Interviewer: One arginine stands out on this target's helix, meeting the starting binder through both a salt bridge and a hydrogen bond to the binder's backbone. The target is a DUF448 domain-containing protein from a Candidatus Rokubacteria bacterium.

Target sequence: MKREPRRTCLGCRRARPKQTLVRLVRGRDGVVVTDSRGVVGGRGAWVCPDDPCLARALSRARLTHAFRRPCEASAELAVVVRAVARRGVGAPPCEVSL

Starting nanobody: QVQLVESGGGLVQAGGSLRLSCVVSGSTSSNNHMGWYRQAPGKQRELVAAIVLGDITEYVDSVKGRFTISKDNAKKTVYLQMNSLKPEDTADYFCNLFNVYSSLGRVWGQGTQVTVSS

A model of the two together, with the target as the first chain:
Amino acid sequence: MKREPRRTCLGCRRARPKQTLVRLVRGRDGVVVTDSRGVVGGRGAWVCPDDPCLARALSRARLTHAFRRPCEASAELAVVVRAVARRGVGAPPCEVSL
Amino acid sequence: QVQLVESGGGLVQAGGSLRLSCVVSGSTSSNNHMGWYRQAPGKQRELVAAIVLGDITEYVDSVKGRFTISKDNAKKTVYLQMNSLKPEDTADYFCNLFNVYSSLGRVWGQGTQVTVSS
Repeated sequence: MKREPRRTCLGCRRARPKQTLVRLVRGRDGVVVTDSRGVVGGRGAWVCPDDPCLARALSRARLTHAFRRPCEASAELAVVVRAVARRGVGAPPCEVSL
Repeated sequence: QVQLVESGGGLVQAGGSLRLSCVVSGSTSSNNHMGWYRQAPGKQRELVAAIVLGDITEYVDSVKGRFTISKDNAKKTVYLQMNSLKPEDTADYFCNLFNVYSSLGRVWGQGTQVTVSS
């Protein structure tokens, strides 16, 4: 079985297996979100779900440079990135209503 | 419009426990995550615990092993069990829903005060 391709982490700048990274995309109004299902077209960025990498990657300046357009990220984005990594890349999301 | 009512705070000695409750009413989205936040006097409100993607819990390091977030969907209630409380846990505690796709229109409740005496 072939290994997944490698991607460069936006945080640490190291090439890592794609399956160990979380894909980020720039959505409407410039808000950066996760793309855990890999279905969002367009430019993506990749990040290790580790706190040092997230701190470096999820800054406005770093995201804006990566996407070549102005970006916003919510303070909670790192928490969602870590959760997506724990769930596994490509796994269907669980949805919860209150 | 979502409404949030926090309760269960109070005065407790260090080492003690409290269970906070947050009743969620109004229209919600299935894409929301749930969070408990706290704000000490003169400080910014910070996320301390979250339920993300419906069932994954996350905590800041300072509360790991001591705090537990949980939910009861039938009661539309989110809980924060706080054990081994420390004076530095003293703050107003708030619950809210969050969604990384939009920050518009978030409404905070009054919160519930937790005071931990030494």

How should I read the trials?

Designer: Structures and binding changes alike are computed predictions, not measurements. That arginine is the target's Arg86, and the site covers its helix, nearby strands and the C-terminal tail. Numbering is sequential along each chain, not by an antibody scheme. Each trial edits the incumbent, the best binder so far, and is compared with it.

Interviewer: Take glycine 54 to tryptophan and isoleucine 56 to glutamate, in CDR2. Gly54 grazes the target's Cys94 and Val96, while Ile56 lies against its Ala83, Arg86 and Arg87. If I keep only variants that improve binding, does this qualify?

Designer: It doesn't; predicted binding falls sharply, and no reliable pose emerges. Tryptophan may crowd the tail, or glutamate may sacrifice useful nonpolar packing despite the nearby arginines. The trial can't separate them.

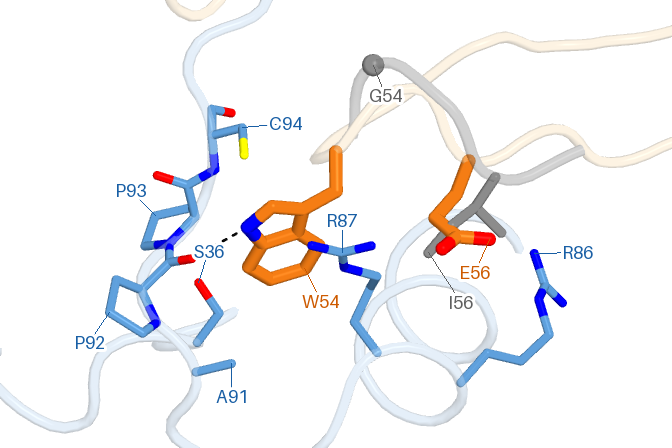
Glycine 54 to tryptophan and isoleucine 56 to glutamate near the target's Arg86, Arg87 and Cys94, with old side chains gray, new ones orange and target residues blue. Each close-up shows one of several predicted models, with close polar atoms joined by dashes; the description keeps to bonds found in a majority of the models.

Interviewer: Met34 in CDR1 rests against the target's Leu98. How is binding affected by methionine 34 to leucine?

Designer: Positively, in the prediction, so this becomes the incumbent. Leucine keeps that contact, and the binder's Glu58 gains packing on the target's Arg82. A less flexible hydrophobic side chain may seat the tail better.

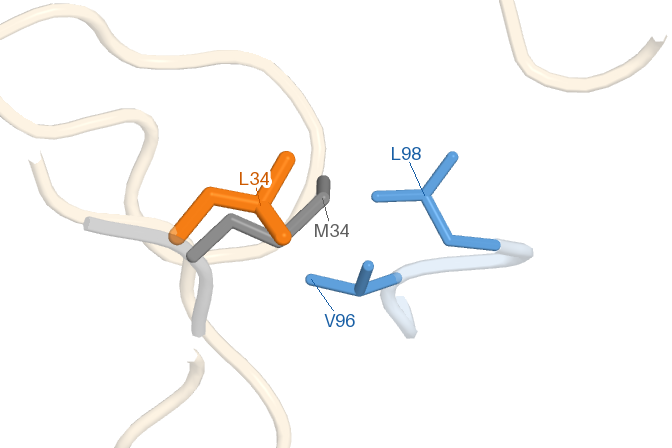
Methionine 34 to leucine beside the target's Val96 and Leu98.

Interviewer: In CDR3, Val100 touches the target's Val33, and Tyr101 its Arg28, Val31 and Val33. Does valine 100 to isoleucine, with tyrosine 101 to arginine, weaken the interaction?

Designer: No, the modelled interaction tightens, and both edits carry forward. Ile100 reaches the target's Val33, Ser74, Glu76, Leu77 and Val80, while Arg101 keeps only Val33. The extra carbon plausibly fills the space between strand and helix, though neither edit can take sole credit.

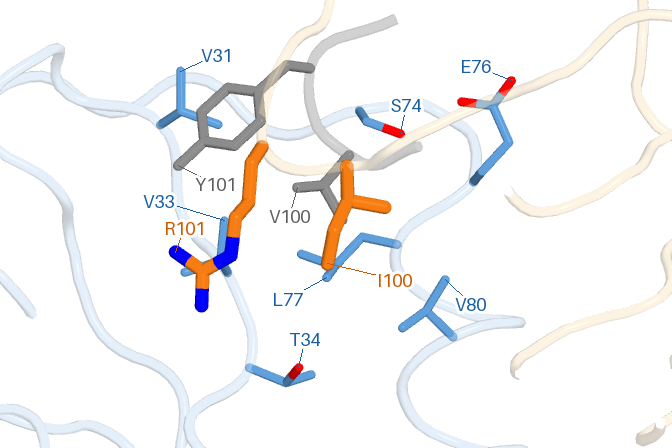
Valine 100 to isoleucine and tyrosine 101 to arginine near the target's Val33, Leu77 and Val80.

Interviewer: With Arg101 against the target's Val33, is arginine 101 to proline likely to make the binder stickier?

Designer: No, it is predicted to be less sticky. Proline touches the target's Val31 and Val33, but the binder's Ile100 loses the target's Ser74. The ring may constrain the loop and shift its neighbor.

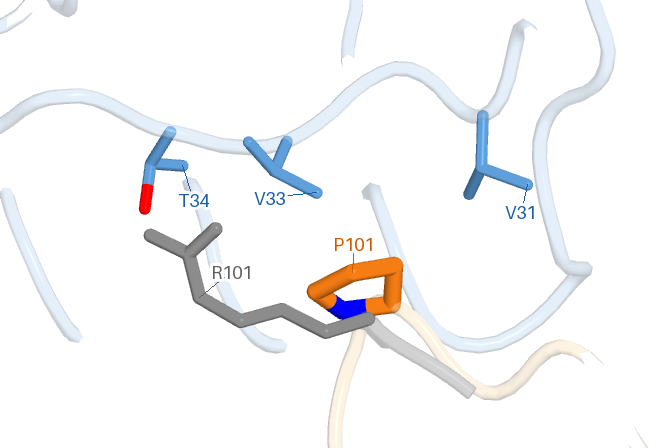
Arginine 101 to proline beside the target's Val31 and Val33.

Interviewer: The backbone of Thr57 in CDR2 hydrogen-bonds to the target's Arg86, and Phe98 in CDR3 leans on its Glu76. Is binding lower or higher after threonine 57 to tyrosine and phenylalanine 98 to arginine?

Designer: Much lower, as predicted, with no dependable pose. Arginine might seem a partner for Glu76, but losing the aromatic ring could outweigh that. Tyrosine could also disturb CDR2.

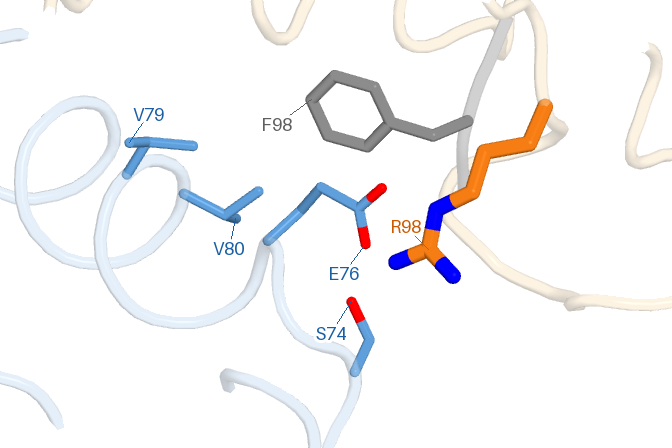
Phenylalanine 98 to arginine, laid onto the earlier pose near the target's Glu76, Val79 and Val80.

Interviewer: Glu58 in CDR2 packs against the target's Val79 and Arg82 and forms salt bridges with Arg82 and Arg86. Does glutamate 58 to lysine count as an improvement?

Designer: It doesn't; computed binding drops steeply. Lysine retains the packing but brings positive charge near both arginines, and the binder's Thr57 loses its hydrogen bond. Repulsion replacing attraction is the likely cause.

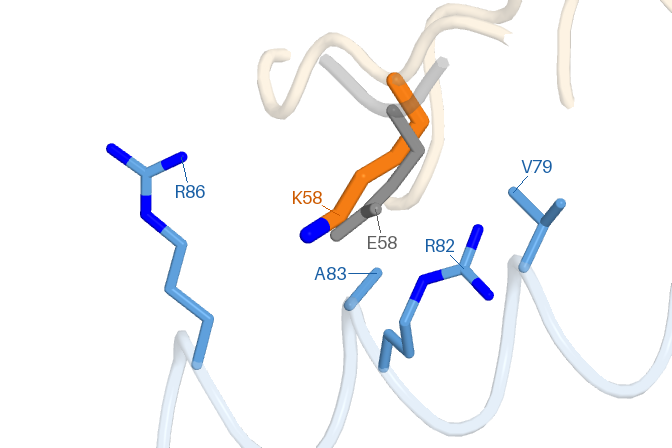
Glutamate 58 to lysine facing the target's Arg82 and Arg86.

Interviewer: Leu53 in CDR2 covers the target's Ala83, Val84 and Arg87, and its backbone hydrogen-bonds with Arg87 and Cys94. What does leucine 53 to valine do to binding?

Designer: The predicted effect is negative. Valine keeps the Arg87 bond and touches the target's Glu95, but loses the helix packing and the Cys94 bond. The binder's Thr28 and Asn73 also lose contacts with the tail. Valine is probably too short here.

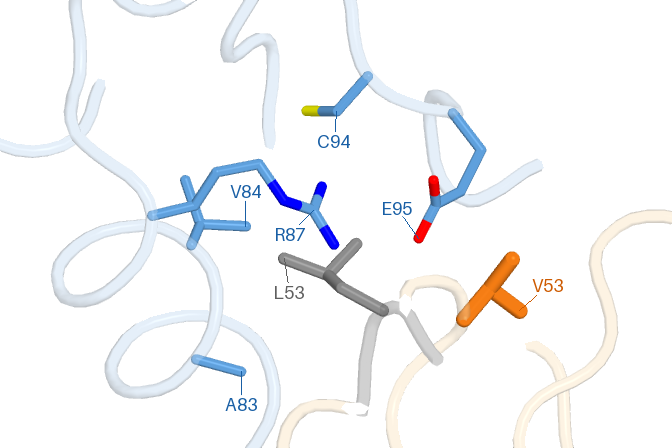
Leucine 53 to valine among the target's Ala83, Val84, Arg87 and Glu95.

Interviewer: Val52 in CDR2 sits on the target's Val80 and Ala83, and Arg101 on its Val33. Does valine 52 to isoleucine, with arginine 101 to methionine, weaken the interaction?

Designer: Yes, the model predicts it does. Ile52 adds the target's Val79 and Met101 keeps Val33, but the binder's Leu53 comes off Ala83. Extra bulk may displace that neighbor, although methionine could share the blame.

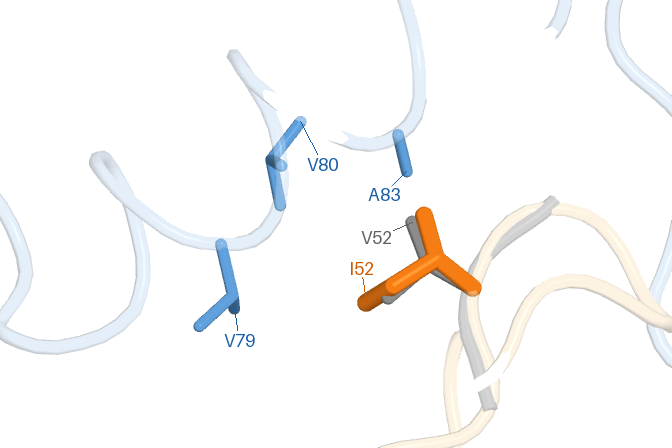
Valine 52 to isoleucine against the target's Val79, Val80 and Ala83.

Interviewer: Back to Glu58, with its packing and its bridges to the target's Arg82 and Arg86. Is glutamate 58 to alanine likely to make the binder stickier?

Designer: No, the prediction is far less sticky. Alanine makes no stable contact and the pose moves, parting the binder's Thr28 from the target's Leu98, and the binder's Leu47 from the target's Val79. Alanine adds no repulsion, so the acidic side chain itself seems to anchor the pose.

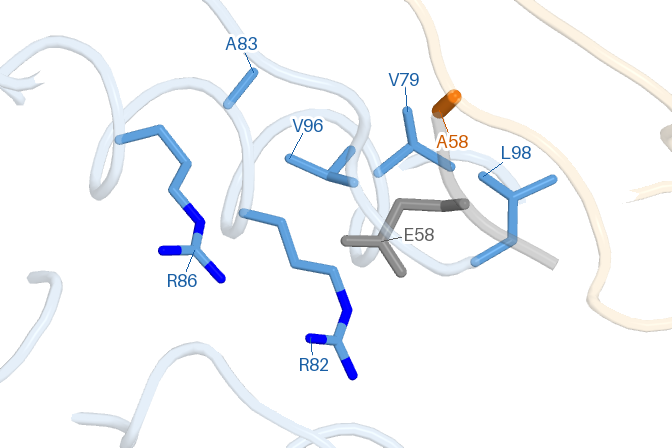
Glutamate 58 to alanine with the target's Val79, Arg82 and Arg86.

Interviewer: Val52 meets the target's Val80 and Ala83, and Phe98 its Glu76. Is binding lower or higher after valine 52 to isoleucine and phenylalanine 98 to proline?

Designer: Predicted binding is far lower, without a trustworthy pose. Ile52 still allowed a pose earlier, so suspicion falls on proline, which removes the aromatic ring and may distort the base of CDR3.

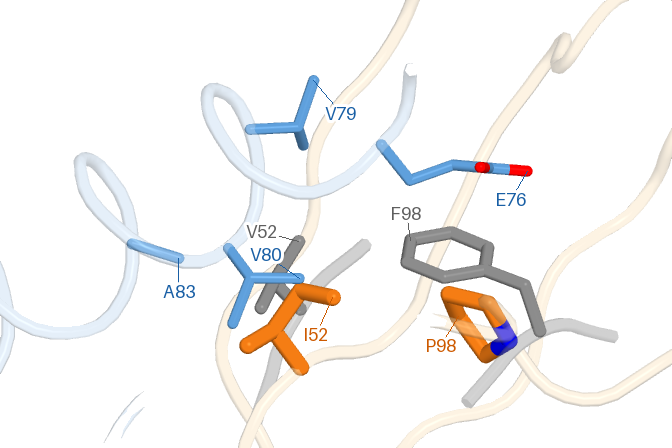
Valine 52 to isoleucine and phenylalanine 98 to proline near the target's Glu76, Val80 and Ala83.

Interviewer: Consider glutamate 58 to aspartate with serine 103 to glutamate. Glu58 bridges the target's Arg82 and Arg86, while Ser103 in CDR3 has no lasting contact. Does this qualify as an improvement?

Designer: It qualifies; predicted binding rises, giving a new incumbent. Asp58 keeps the target's Val79 and the Arg82 bridge but loses the Arg86 bridge. The binder's Val52 and Phe98 both gain Val79, so the shorter acid may let the helix settle closer. Glu103 sits near the target's like-charged Glu76, which explains no gain, and neither edit is isolated.

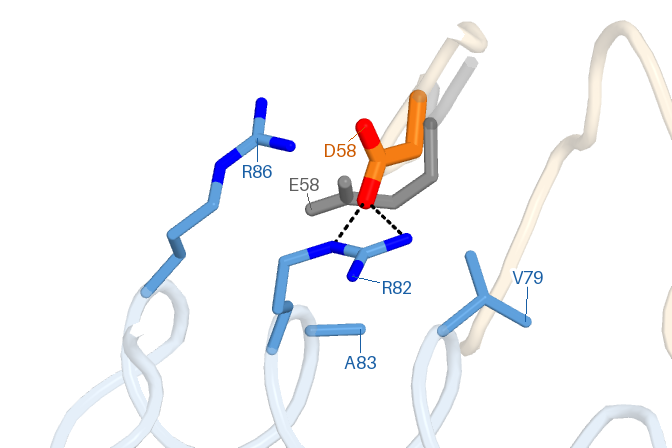
Glutamate 58 to aspartate beside the target's Val79, Arg82 and Arg86.

Interviewer: His33 in CDR1 just brushes the target's Val80, and Arg101 touches its Val33. How is binding affected by histidine 33 to phenylalanine with arginine 101 to tyrosine?

Designer: Negatively, by the prediction. Phe33 meets the target's Glu76, Val79 and Val80, Tyr101 hydrogen-bonds to its Ser36, and CDR1 gains hydrogen bonds to the tail. Yet the binder's Val52 loses Val79 and Val80, and its Leu53 loses Ala83. The new contacts may come at the expense of better ones.

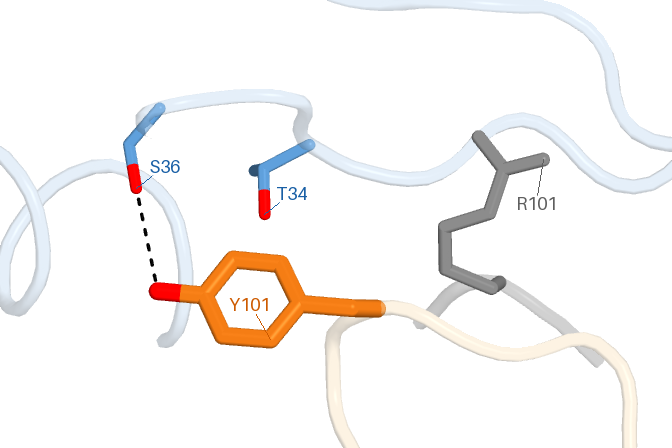
Arginine 101 to tyrosine near the target's Thr34 and Ser36, with the old binder laid onto the new pose.

Interviewer: Val52 contacts the target's Val79, Val80 and Ala83, and Asp58 its Val79 and Arg82. Does valine 52 to serine, with aspartate 58 to tyrosine, weaken the interaction?

Designer: Yes, severely in the model, which finds no convincing pose. Serine puts a polar group on a hydrophobic patch and tyrosine removes the negative charge; either might be enough.

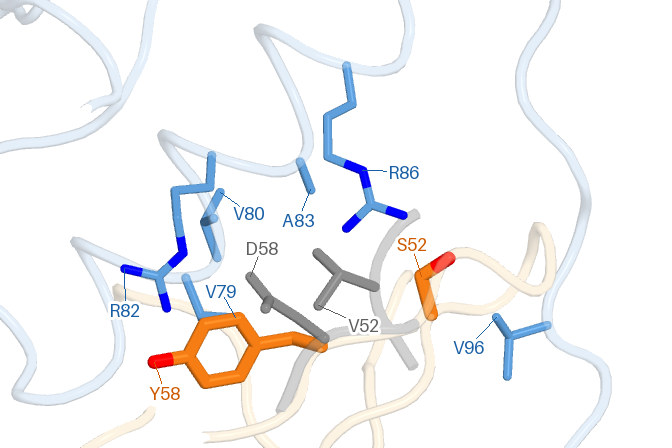
Valine 52 to serine and aspartate 58 to tyrosine, laid onto the earlier pose by the target's Val79, Val80 and Arg82.

Interviewer: Ala50 in CDR2 only skims the target's Val79, while Phe98 lies on its Glu76 and Val79. Would alanine 50 to tyrosine with phenylalanine 98 to isoleucine make the binder stickier?

Designer: No, it is expected to be much less sticky, and the pose is unresolved. Tyrosine may not fit, or isoleucine may poorly replace a flat ring.

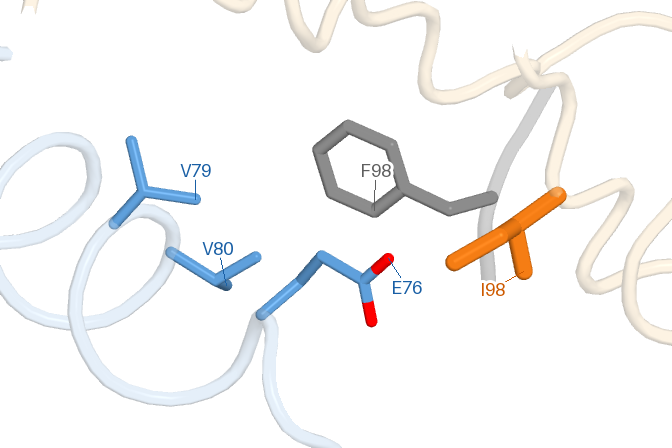
Phenylalanine 98 to isoleucine, laid onto the earlier pose by the target's Glu76, Val79 and Val80.

Interviewer: In CDR3, Arg101 touches the target's Val33 and Leu104 has no consistent partner. Is binding lower or higher after arginine 101 to tyrosine and leucine 104 to arginine?

Designer: Neither; the prediction is essentially the same, so the incumbent stays. Tyr101 keeps Val33, Arg104 finds no partner, and contacts elsewhere are traded. Tyrosine therefore seems tolerable at 101, which points toward the binder's Phe33 in the earlier decline.

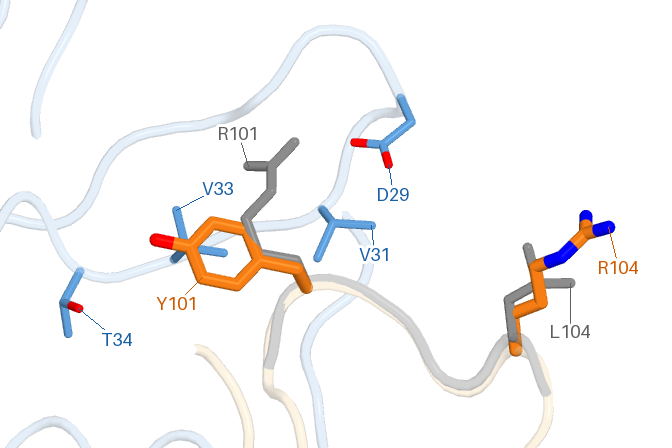
Arginine 101 to tyrosine and leucine 104 to arginine near the target's Asp29, Val31 and Val33.

Interviewer: Ile56 lies along the target's Ala83, Arg86 and Arg87, and Asp58 engages its Val79 and Arg82. Does isoleucine 56 to phenylalanine with aspartate 58 to glutamate count as an improvement?

Designer: It doesn't; predicted binding goes down. Phe56 keeps the same partners and Glu58 regains the Arg86 bridge, but the binder's Val52 and Phe98 lose Val79, and its Lys64 approaches the target's like-charged Arg82. Close packing may matter more than a second bridge, though phenylalanine could also be responsible.

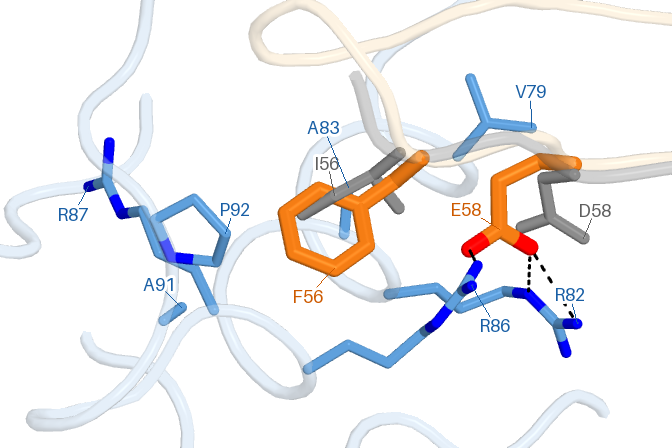
Isoleucine 56 to phenylalanine and aspartate 58 to glutamate along the target's Arg82, Arg86 and Arg87.

Interviewer: Which design comes out best?

Designer: The one carrying Leu34, Asp58, Ile100, Arg101 and Glu103. Its predicted binding is far better than the starting design's, with a confidently modelled interface.

Final sequence: QVQLVESGGGLVQAGGSLRLSCVVSGSTSSNNHLGWYRQAPGKQRELVAAIVLGDITDYVDSVKGRFTISKDNAKKTVYLQMNSLKPEDTADYFCNLFNIRSELGRVWGQGTQVTVSS

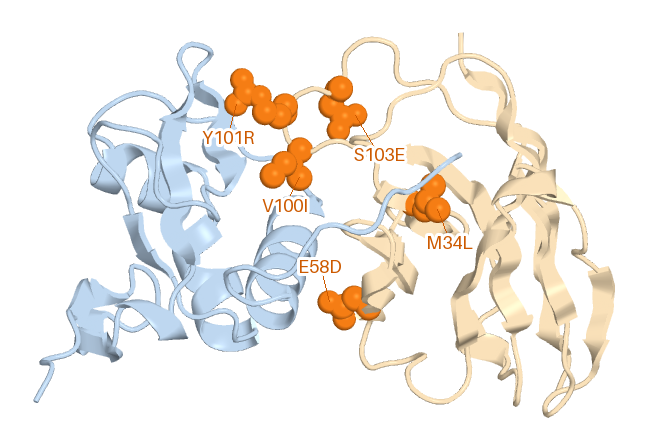
The final complex, with the target pale blue, the binder pale orange and side chains that differ from the start as orange spheres.

Interviewer: What does this target want from a binder?

Designer: The predictions favor an acid at binder position 58, facing the target's Arg82, with aspartate in the best combination. They favor closely fitted hydrophobic side chains along the helix: Val52, Leu53, Ile56, Phe98 and Ile100, with Leu34 against the tail. The binder's Tyr37 and Arg106, never edited, supply polar partners for the target's Glu76.

They disfavor lysine or alanine at binder position 58, valine at 53 and proline at 101. Added bulk at 33, 50, 52, 54 or 56 and replacement of Phe98 also look risky, though those edits only appear in pairs. Extra contacts seem to help little when they loosen the hold on the target's Val79, Val80 and Ala83.